Side-chain swaps in a nanobody against a tRNA(adenine(34)) deaminase

The target was the tRNA(adenine(34)) deaminase from Desulfobacterales: MQQHDRDEAFMGAALGQAEKALEAGEFPVGCVIAAHPEIVASGGRRASSGPAANEIDHAEITALKRLYESRYPGSRRELTMYVTMEPCLMCYGAALIAGIGRIVYAYEDVMGGGTACRLEVLAPLYKNAEIRIIPHVLREQSLALFCRFFSDPQNTYLQGTLLAEYTLCQK

The starting binder was a nanobody (VHH): QLQLVESGGGLVQAGGSLRLSCTASGSSNYMGWFRQGPGKEREFVAYILRYFGFTYYADSVKGRFTISRDNAKNTLYLQMNSLKSEDTAVYYCAALGEYEYISSLVWGKGTRVTVSS

The two are predicted to dock like this:
Amino acid sequence: MQQHDRDEAFMGAALGQAEKALEAGEFPVGCVIAAHPEIVASGGRRASSGPAANEIDHAEITALKRLYESRYPGSRRELTMYVTMEPCLMCYGAALIAGIGRIVYAYEDVMGGGTACRLEVLAPLYKNAEIRIIPHVLREQSLALFCRFFSDPQNTYLQGTLLAEYTLCQK
Amino acid sequence: QLQLVESGGGLVQAGGSLRLSCTASGSSNYMGWFRQGPGKEREFVAYILRYFGFTYYADSVKGRFTISRDNAKNTLYLQMNSLKSEDTAVYYCAALGEYEYISSLVWGKGTRVTVSS
Repeated sequence: MQQHDRDEAFMGAALGQAEKALEAGEFPVGCVIAAHPEIVASGGRRASSGPAANEIDHAEITALKRLYESRYPGSRRELTMYVTMEPCLMCYGAALIAGIGRIVYAYEDVMGGGTACRLEVLAPLYKNAEIRIIPHVLREQSLALFCRFFSDPQNTYLQGTLLAEYTLCQK
Repeated sequence: QLQLVESGGGLVQAGGSLRLSCTASGSSNYMGWFRQGPGKEREFVAYILRYFGFTYYADSVKGRFTISRDNAKNTLYLQMNSLKSEDTAVYYCAALGEYEYISSLVWGKGTRVTVSS
């Protein structure tokens, strides 16, 4: 009961960051890193469009950079990363290297999600990582944001992709 | 820096109602209520998001409590109905704040709610 409520409370904060990204015309991914009752870092997707666009400024990367800048004094294994879309392989790897203990995500990324990567066949840094992944927390709230994004003809990022088609077919 | 001030706490009989308010010094994309009962950890009660107005409630308060916000006034509300003795706690307003691009939850000082049998 208490862990379930905690995960939903903190996913709500990640969804708040996703809404902020959407209102700014960005792909609506939000991320918070938390240890109950505190949020220690957060981020939203940046640079998904425009002349400075890039595929590095994911919400998770921003949140992880802010976590390091905060100089969090506790064990990073006690931290949970809440993200509104399944982390891609880059972000999953970043979380693993940072020593994050849990990842909770809302909406699966059927095109680019990385959390099914089989760690047991990788080098010891990843093979021995102890990380728990909890899928589909508040999935429908996150789905609603992606549906709004992909339904807006002014948003061009990832239009016509497997992810966009998968997302819009669920309305 | 974002500041939060709660009000509306007090003593109420079981089955009664109470409305809490929280005034924020600025806007936040995520506002909610937490509570801490005697000898317990601080626990989640409810949140509301800024743009779509998504709400979520802890199972222990579903159907009895209603969260709402007035974005023009930067004010968060919690309507508490059908109060039980188990609802006795200090209630804290919380919001996600950013200060020099560092994000964290910001807390009010709390308002005490006592539900008597």

All structures and binding outcomes here were computed, and none came from an assay. Residues are numbered sequentially along each chain, not by an antibody scheme.

The site centred on the target helix running from Asp5 to Glu23, flanked by a strand around Ile39 and another helix bearing Gln141, Leu145 and Arg148. Binder Tyr30, Tyr47 and Leu49 lay along the central helix, Tyr51 and Phe52 met the target's Glu19, and binder Leu96 and Leu105 reached the strand. Each variant was built on the best design so far, the template, and compared with it.

The swap L49K reduced predicted binding sharply. Binder Leu49 had rested against target Leu15, Gly16 and Glu19, whereas the lysine variant could not be placed reliably. Burying a charge on this largely nonpolar patch was probably costly, even with a glutamate nearby.

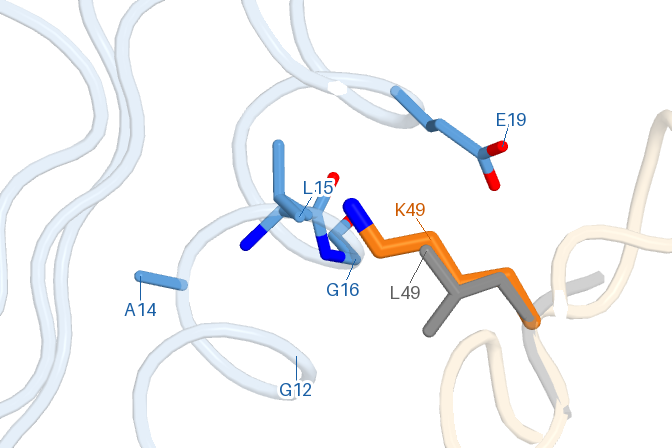
L49K laid onto the earlier pose near target Leu15, Gly16 and Glu19, with the old side chain gray, the new one orange and target residues blue. The close-ups each come from a single predicted structure, whose polar contacts are dashed; the text counts only contacts that most of the models share.

Y47I was predicted to be roughly neutral, and the template stayed as it was. The tyrosine had covered target Ala9 and Gly12 and hydrogen-bonded to Gln141, while isoleucine only grazed the central helix. New contacts elsewhere, including binder Phe44 with target Asp5 and binder Tyr51 with target Arg148, may have offset the losses.

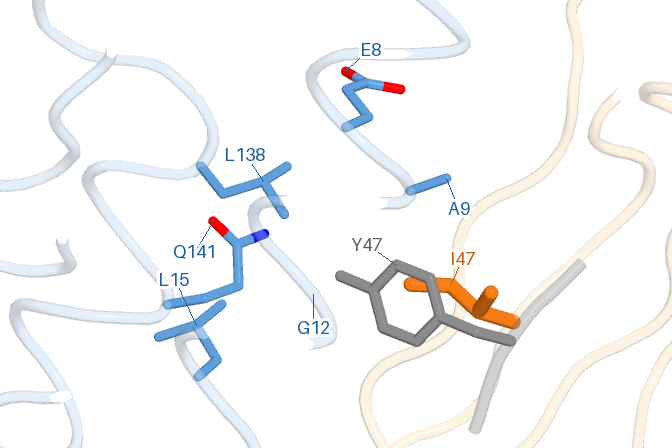
Y47I beside target Glu8, Ala9, Gly12 and Gln141.

With N29T, predicted binding improved, and this variant became the template. Threonine kept the asparagine's contacts with target Gly16 and Lys20 and added a hydrogen bond to Gln17. That bond plausibly helped, as may the new packing of binder Tyr47, Tyr51 and Phe54 against target Leu138, Lys20 and Leu145, respectively.

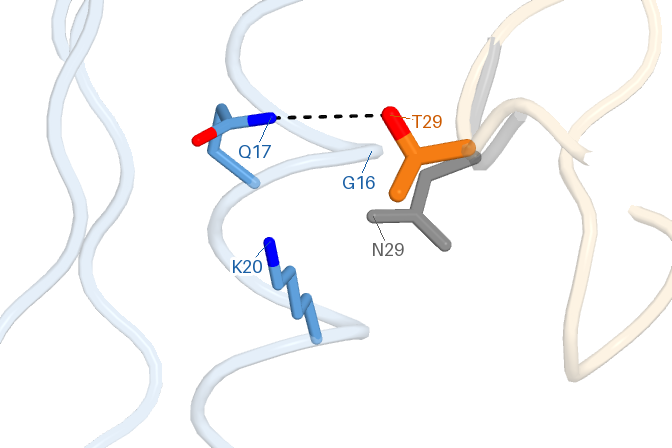
N29T with target Gly16, Gln17 and Lys20.

At the same position, T29D scored below the template. Aspartate still lay against target Gly16 and Lys20, but it formed no salt bridge, and target Gln17 lost its hydrogen bonds to both binder residue 29 and Glu98. The carboxylate seems to have entered the interface without a partner to repay the cost of shedding water.

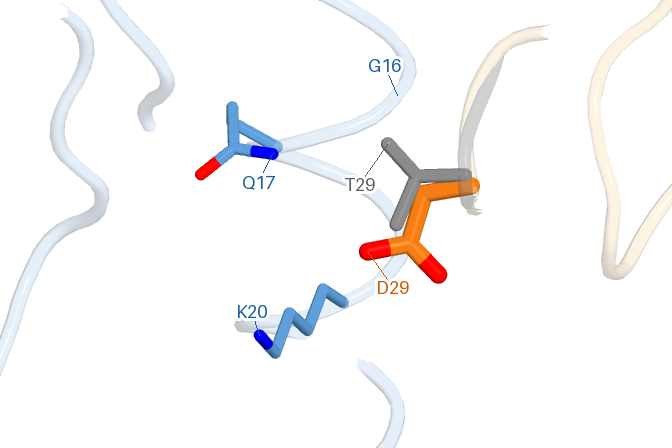
T29D with target Gly16, Gln17 and Lys20.

L49K was then made on the Thr29 template and was predicted to be strongly deleterious. Again no dependable pose emerged once the leucine over target Leu15, Gly16 and Glu19 was gone, so the threonine had not made a lysine tolerable here.

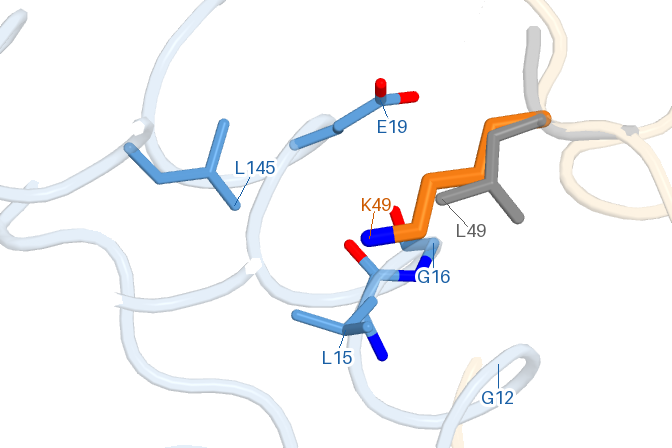
L49K laid onto the earlier pose, with target Leu15, Gly16, Glu19 and Leu145.

The Y101G variant scored far below the template. Tyr101 had only brushed target Arg66 and Glu69, and glycine made a backbone hydrogen bond to Arg66, so the local contacts did not explain the drop. A more flexible loop may have unsettled other parts of the interface: binder Thr29 lost its bond to target Gln17, and binder Leu49 came off target Gly16.

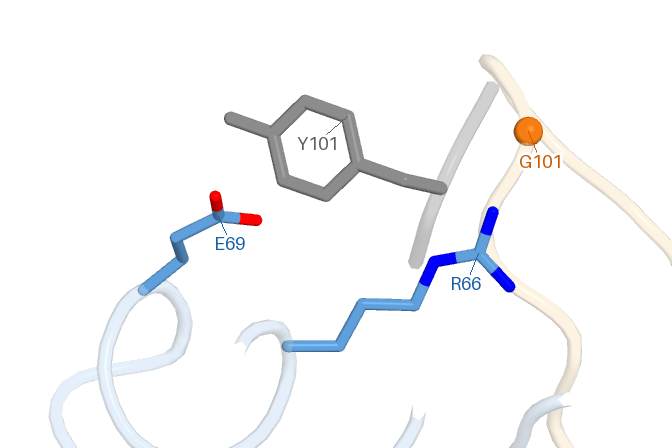
Y101G near target Arg66 and Glu69.

Predicted binding was greatly reduced by L49I. Isoleucine retained target Leu15 and Glu19 but touched Gly12 in place of Gly16, while binder Tyr47 lost its hold on target Leu138 and Gln141. The two side chains are equal in size and similarly hydrophobic, which points to shape. Branching next to the backbone probably fitted the helix less well.

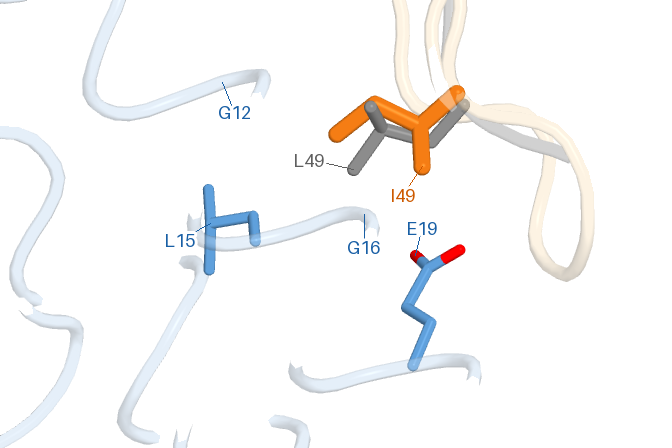
L49I against target Gly12, Leu15, Gly16 and Glu19.

A variant combining T29D, F52L, F54I and L96F scored far below the template. Binder Asp29 formed a salt bridge with target Lys20 but gave up Gly16 and Gln17. Leu52 lost the former ring's contacts with target Leu22 and Leu145, Ile54 kept the same partners, and Phe96 exchanged target Gln17 for Phe10 and Ala13. The pose shifted, breaking the hydrogen bond from binder Tyr30 to the backbone of target Ala9. Extra bulk at 96 could have caused this, but that swap was never tested alone.

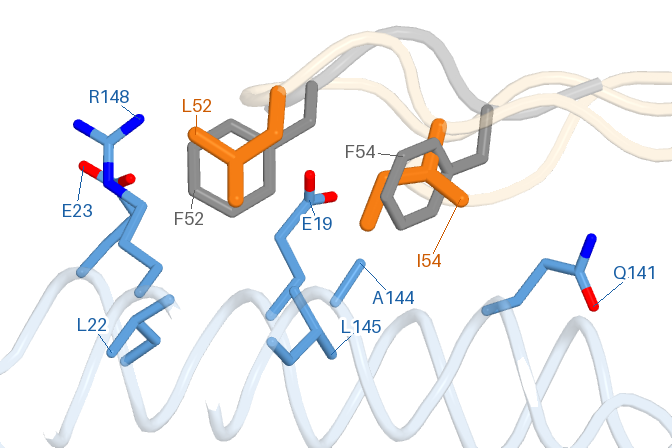
F52L and F54I near target Glu19, Leu22, Gln141, Leu145 and Arg148.

Together, Y30L, T55N, Y56R and L105F were predicted to be highly deleterious. In the template, Tyr30 had hydrogen-bonded to target Ala9, the Thr55 backbone to target Gln141 and Tyr56 to target Glu8, while Leu105 leaned on target Ile39. The variant gave no trustworthy complex to inspect. Removing tyrosines that supplied both packing and hydrogen bonds is a plausible cause, although the swaps could not be separated.

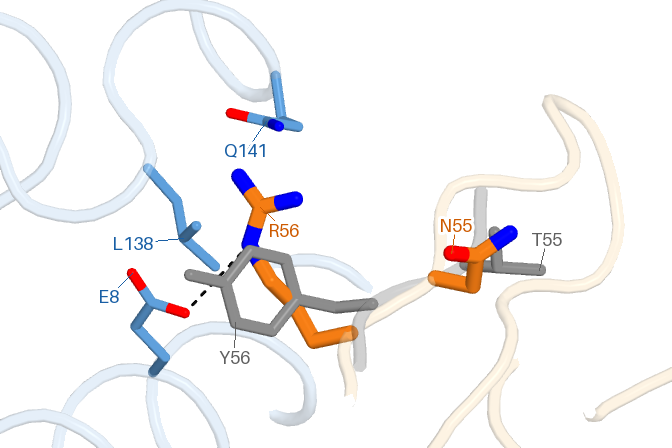
Y56R and T55N with target Glu8, Leu138 and Gln141.

The set L49Y, R50Y, Y51H and Y101K reduced predicted binding severely. Binder residues 49 to 51 had converged on target Glu19, Leu49 through its side chain and Arg50 and Tyr51 through backbone hydrogen bonds, with Tyr101 out at the margin. The new pose was too uncertain to interpret. A large ring at 49 may have crowded the helix, in keeping with that position's sensitivity to other swaps.

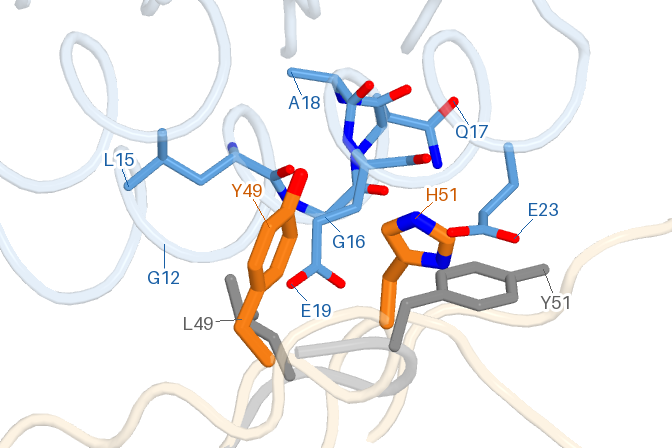
L49Y and Y51H laid onto the earlier pose, near target Leu15, Gly16, Glu19 and Glu23.

G53L was predicted to be beneficial and was carried into the template. Leucine, like glycine before it, made only glancing contact with target Glu19, so the contacts offered no explanation. Replacing a glycine restricts the backbone, which might have steadied the loop that gripped Glu19.

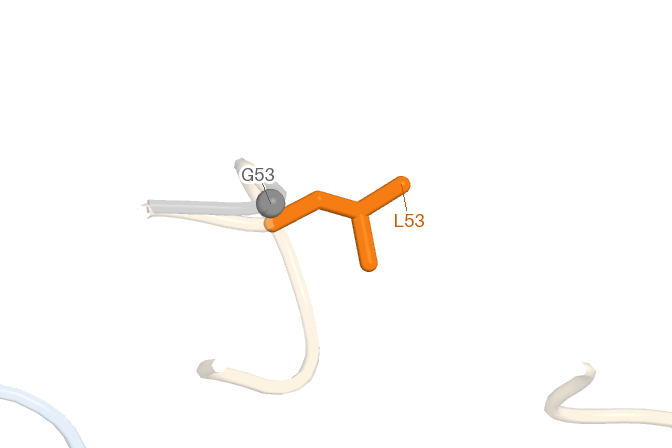
G53L, with no target residue close enough to be drawn.

On this template, Y51L caused a large reduction in predicted binding. Leucine preserved the backbone hydrogen bond and packing with target Glu19 but no longer reached Lys20 or Glu23. Binder Thr29 also lost target Gln17 and Lys20. A long ring with a polar tip probably suits this charged patch better, since it can lie across the side chains' aliphatic stems while its hydroxyl stays solvated.

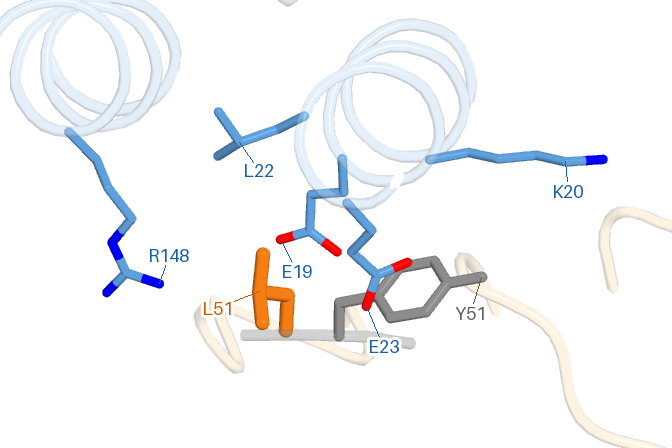
Y51L beside target Glu19, Lys20 and Glu23.

The variant carrying T29N, F52L, F54I and Y101G scored far below the template. Asn29 hydrogen-bonded to target Glu19 and Glu23 instead of Gln17. Leu52 lost its packing with target Glu19 and Leu22, Ile54 lost target Ala144, and Gly101 made no lasting contact. Binder Arg50 gained a salt bridge to target Glu23, but this apparently did not compensate for changes along the core, where binder Tyr47 lost its bond to target Gln141 and binder Leu49 left target Gly16.

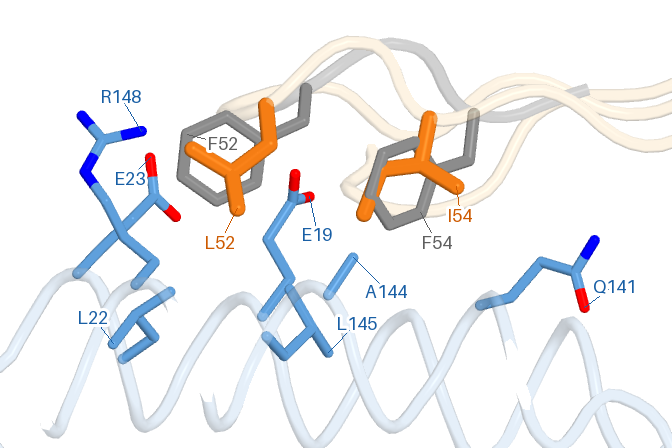
F52L and F54I in the Asn29 variant, with target Glu19, Leu22, Gln141, Leu145 and Arg148.

The combination T29D, F52L, F54I and Y101G improved predicted binding and became the template. Asp29 kept the threonine's contacts with target Gly16, Gln17 and Lys20 and added a salt bridge to Lys20, while binder Glu98 gave up its bonds to Gln17 and Lys20. Leu52 held target Glu19 and Arg148, Ile54 touched only target Gln141, and Gly101 had no stable partner. Binder Leu105 gained target Phe10.

This variant differed from the preceding one only at 29, so aspartate was clearly favored over asparagine in this setting. Yet T29D and Y101G had each scored below an earlier template when made alone. The altered loops may have let Asp29 take over the role of Glu98, but the benefit over the template can only be assigned to the whole set.

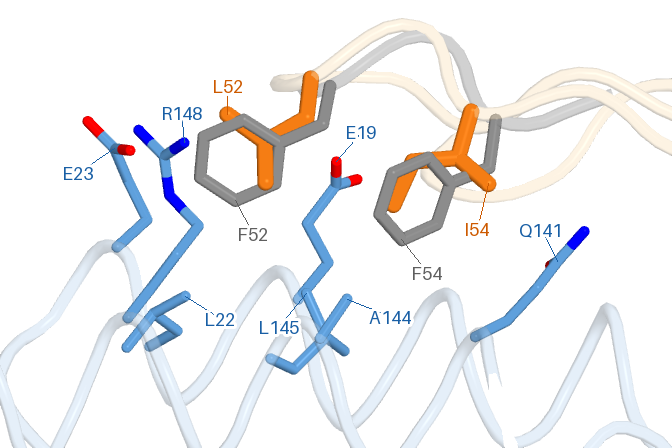
F52L and F54I in the Asp29 variant, with target Glu19, Leu22, Gln141, Leu145 and Arg148.

L105I was predicted to be strongly deleterious. Isoleucine touched target Phe10 and Ile39 just as leucine had, and the visible losses lay elsewhere: binder Asp29 and Tyr47 lost their hydrogen bonds to target Gln17 and Gln141, and binder Tyr51 left target Lys20. The different branching may have subtly changed how the nanobody was seated.

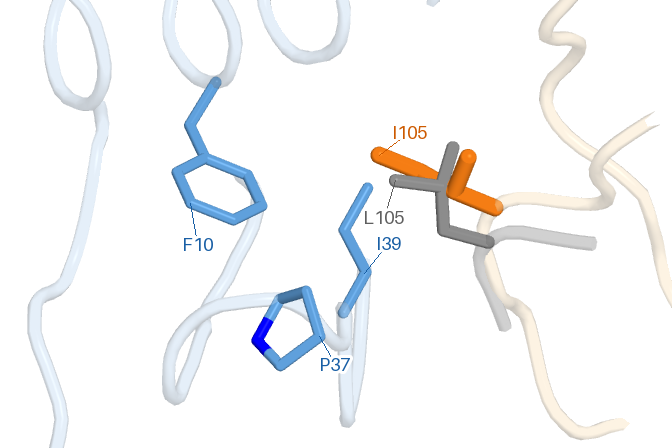
L105I against target Phe10, Pro37 and Ile39.

With Y47N, predicted binding was much reduced. Asparagine kept the hydrogen bond to target Gln141 but not the ring's packing on Gly12 and Leu138, and binder Asp29 and Tyr30 lost their hydrogen bonds to the central helix. Since isoleucine had been tolerated in the starting design without the Gln141 bond, nonpolar bulk probably mattered more here than the bond did.

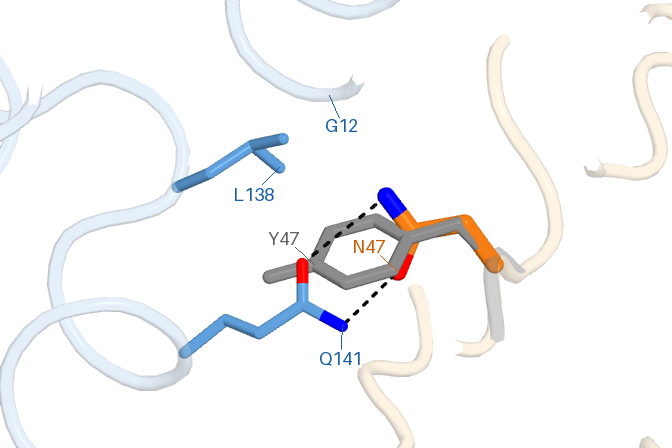
Y47N near target Gly12, Leu138 and Gln141, with the old binder laid onto the new pose.

Y47N, Y56S, S103T and L105V together scored far below the template. Asn47 again kept only its bond to target Gln141, and Ser56 touched that same residue in place of target Glu8 and Leu138. Thr103 moved from target Ala41 and Ser42 to pair with the backbone of Ile39, while Val105 left Ile39 and lay on target Ala9 and Phe10. The nanobody changed position, losing the hydrogen bonds from its Asp29 and Tyr30. Shrinking several side chains at once likely removed support on both sides of the helix.

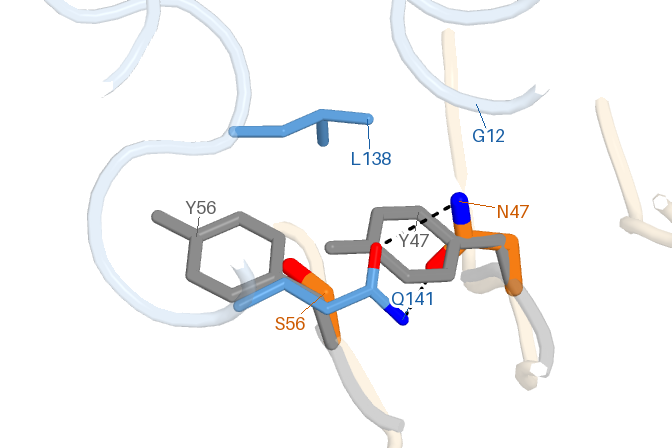
Y47N and Y56S near target Gly12, Leu138 and Gln141, with the old binder laid onto the new pose.

The best design overall differed from the start by N29D, F52L, G53L, F54I and Y101G. It scored far above the starting nanobody, and its interface was predicted with confidence.

Its sequence was: QLQLVESGGGLVQAGGSLRLSCTASGSSDYMGWFRQGPGKEREFVAYILRYLLITYYADSVKGRFTISRDNAKNTLYLQMNSLKSEDTAVYYCAALGEYEGISSLVWGKGTRVTVSS

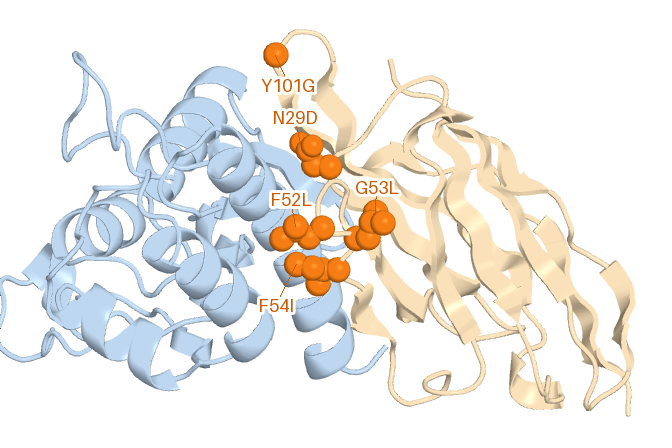
The whole final complex, with the target pale blue, the binder pale orange and the side chains that differ from the start as orange spheres.

The predictions favored a binder that covered the small residues of the target's central helix, Ala9, Gly12, Ala13 and Gly16, with closely fitting nonpolar and aromatic side chains. That meant leucine at binder position 49 and nonpolar bulk at 47, alongside Tyr30 and Tyr56, although those two were only changed in groups. Around target Glu19, the preferred binder offered backbone hydrogen bonds from residues 50 to 52, with tyrosine at 51 and leucine rather than glycine at 53. Position 29 did best with a short polar side chain bonded to target Gln17, either threonine or an aspartate that could also pair with target Lys20. Leucine was preferred at 105, over target Phe10 and Ile39.

The predictions disfavored lysine at 49, isoleucine at 49 or 105, asparagine at 47 and leucine at 51, as well as the combinations that shifted the pose. Aspartate at 29, aliphatic residues at 52 and 54 and glycine at 101 were favored only when they came together.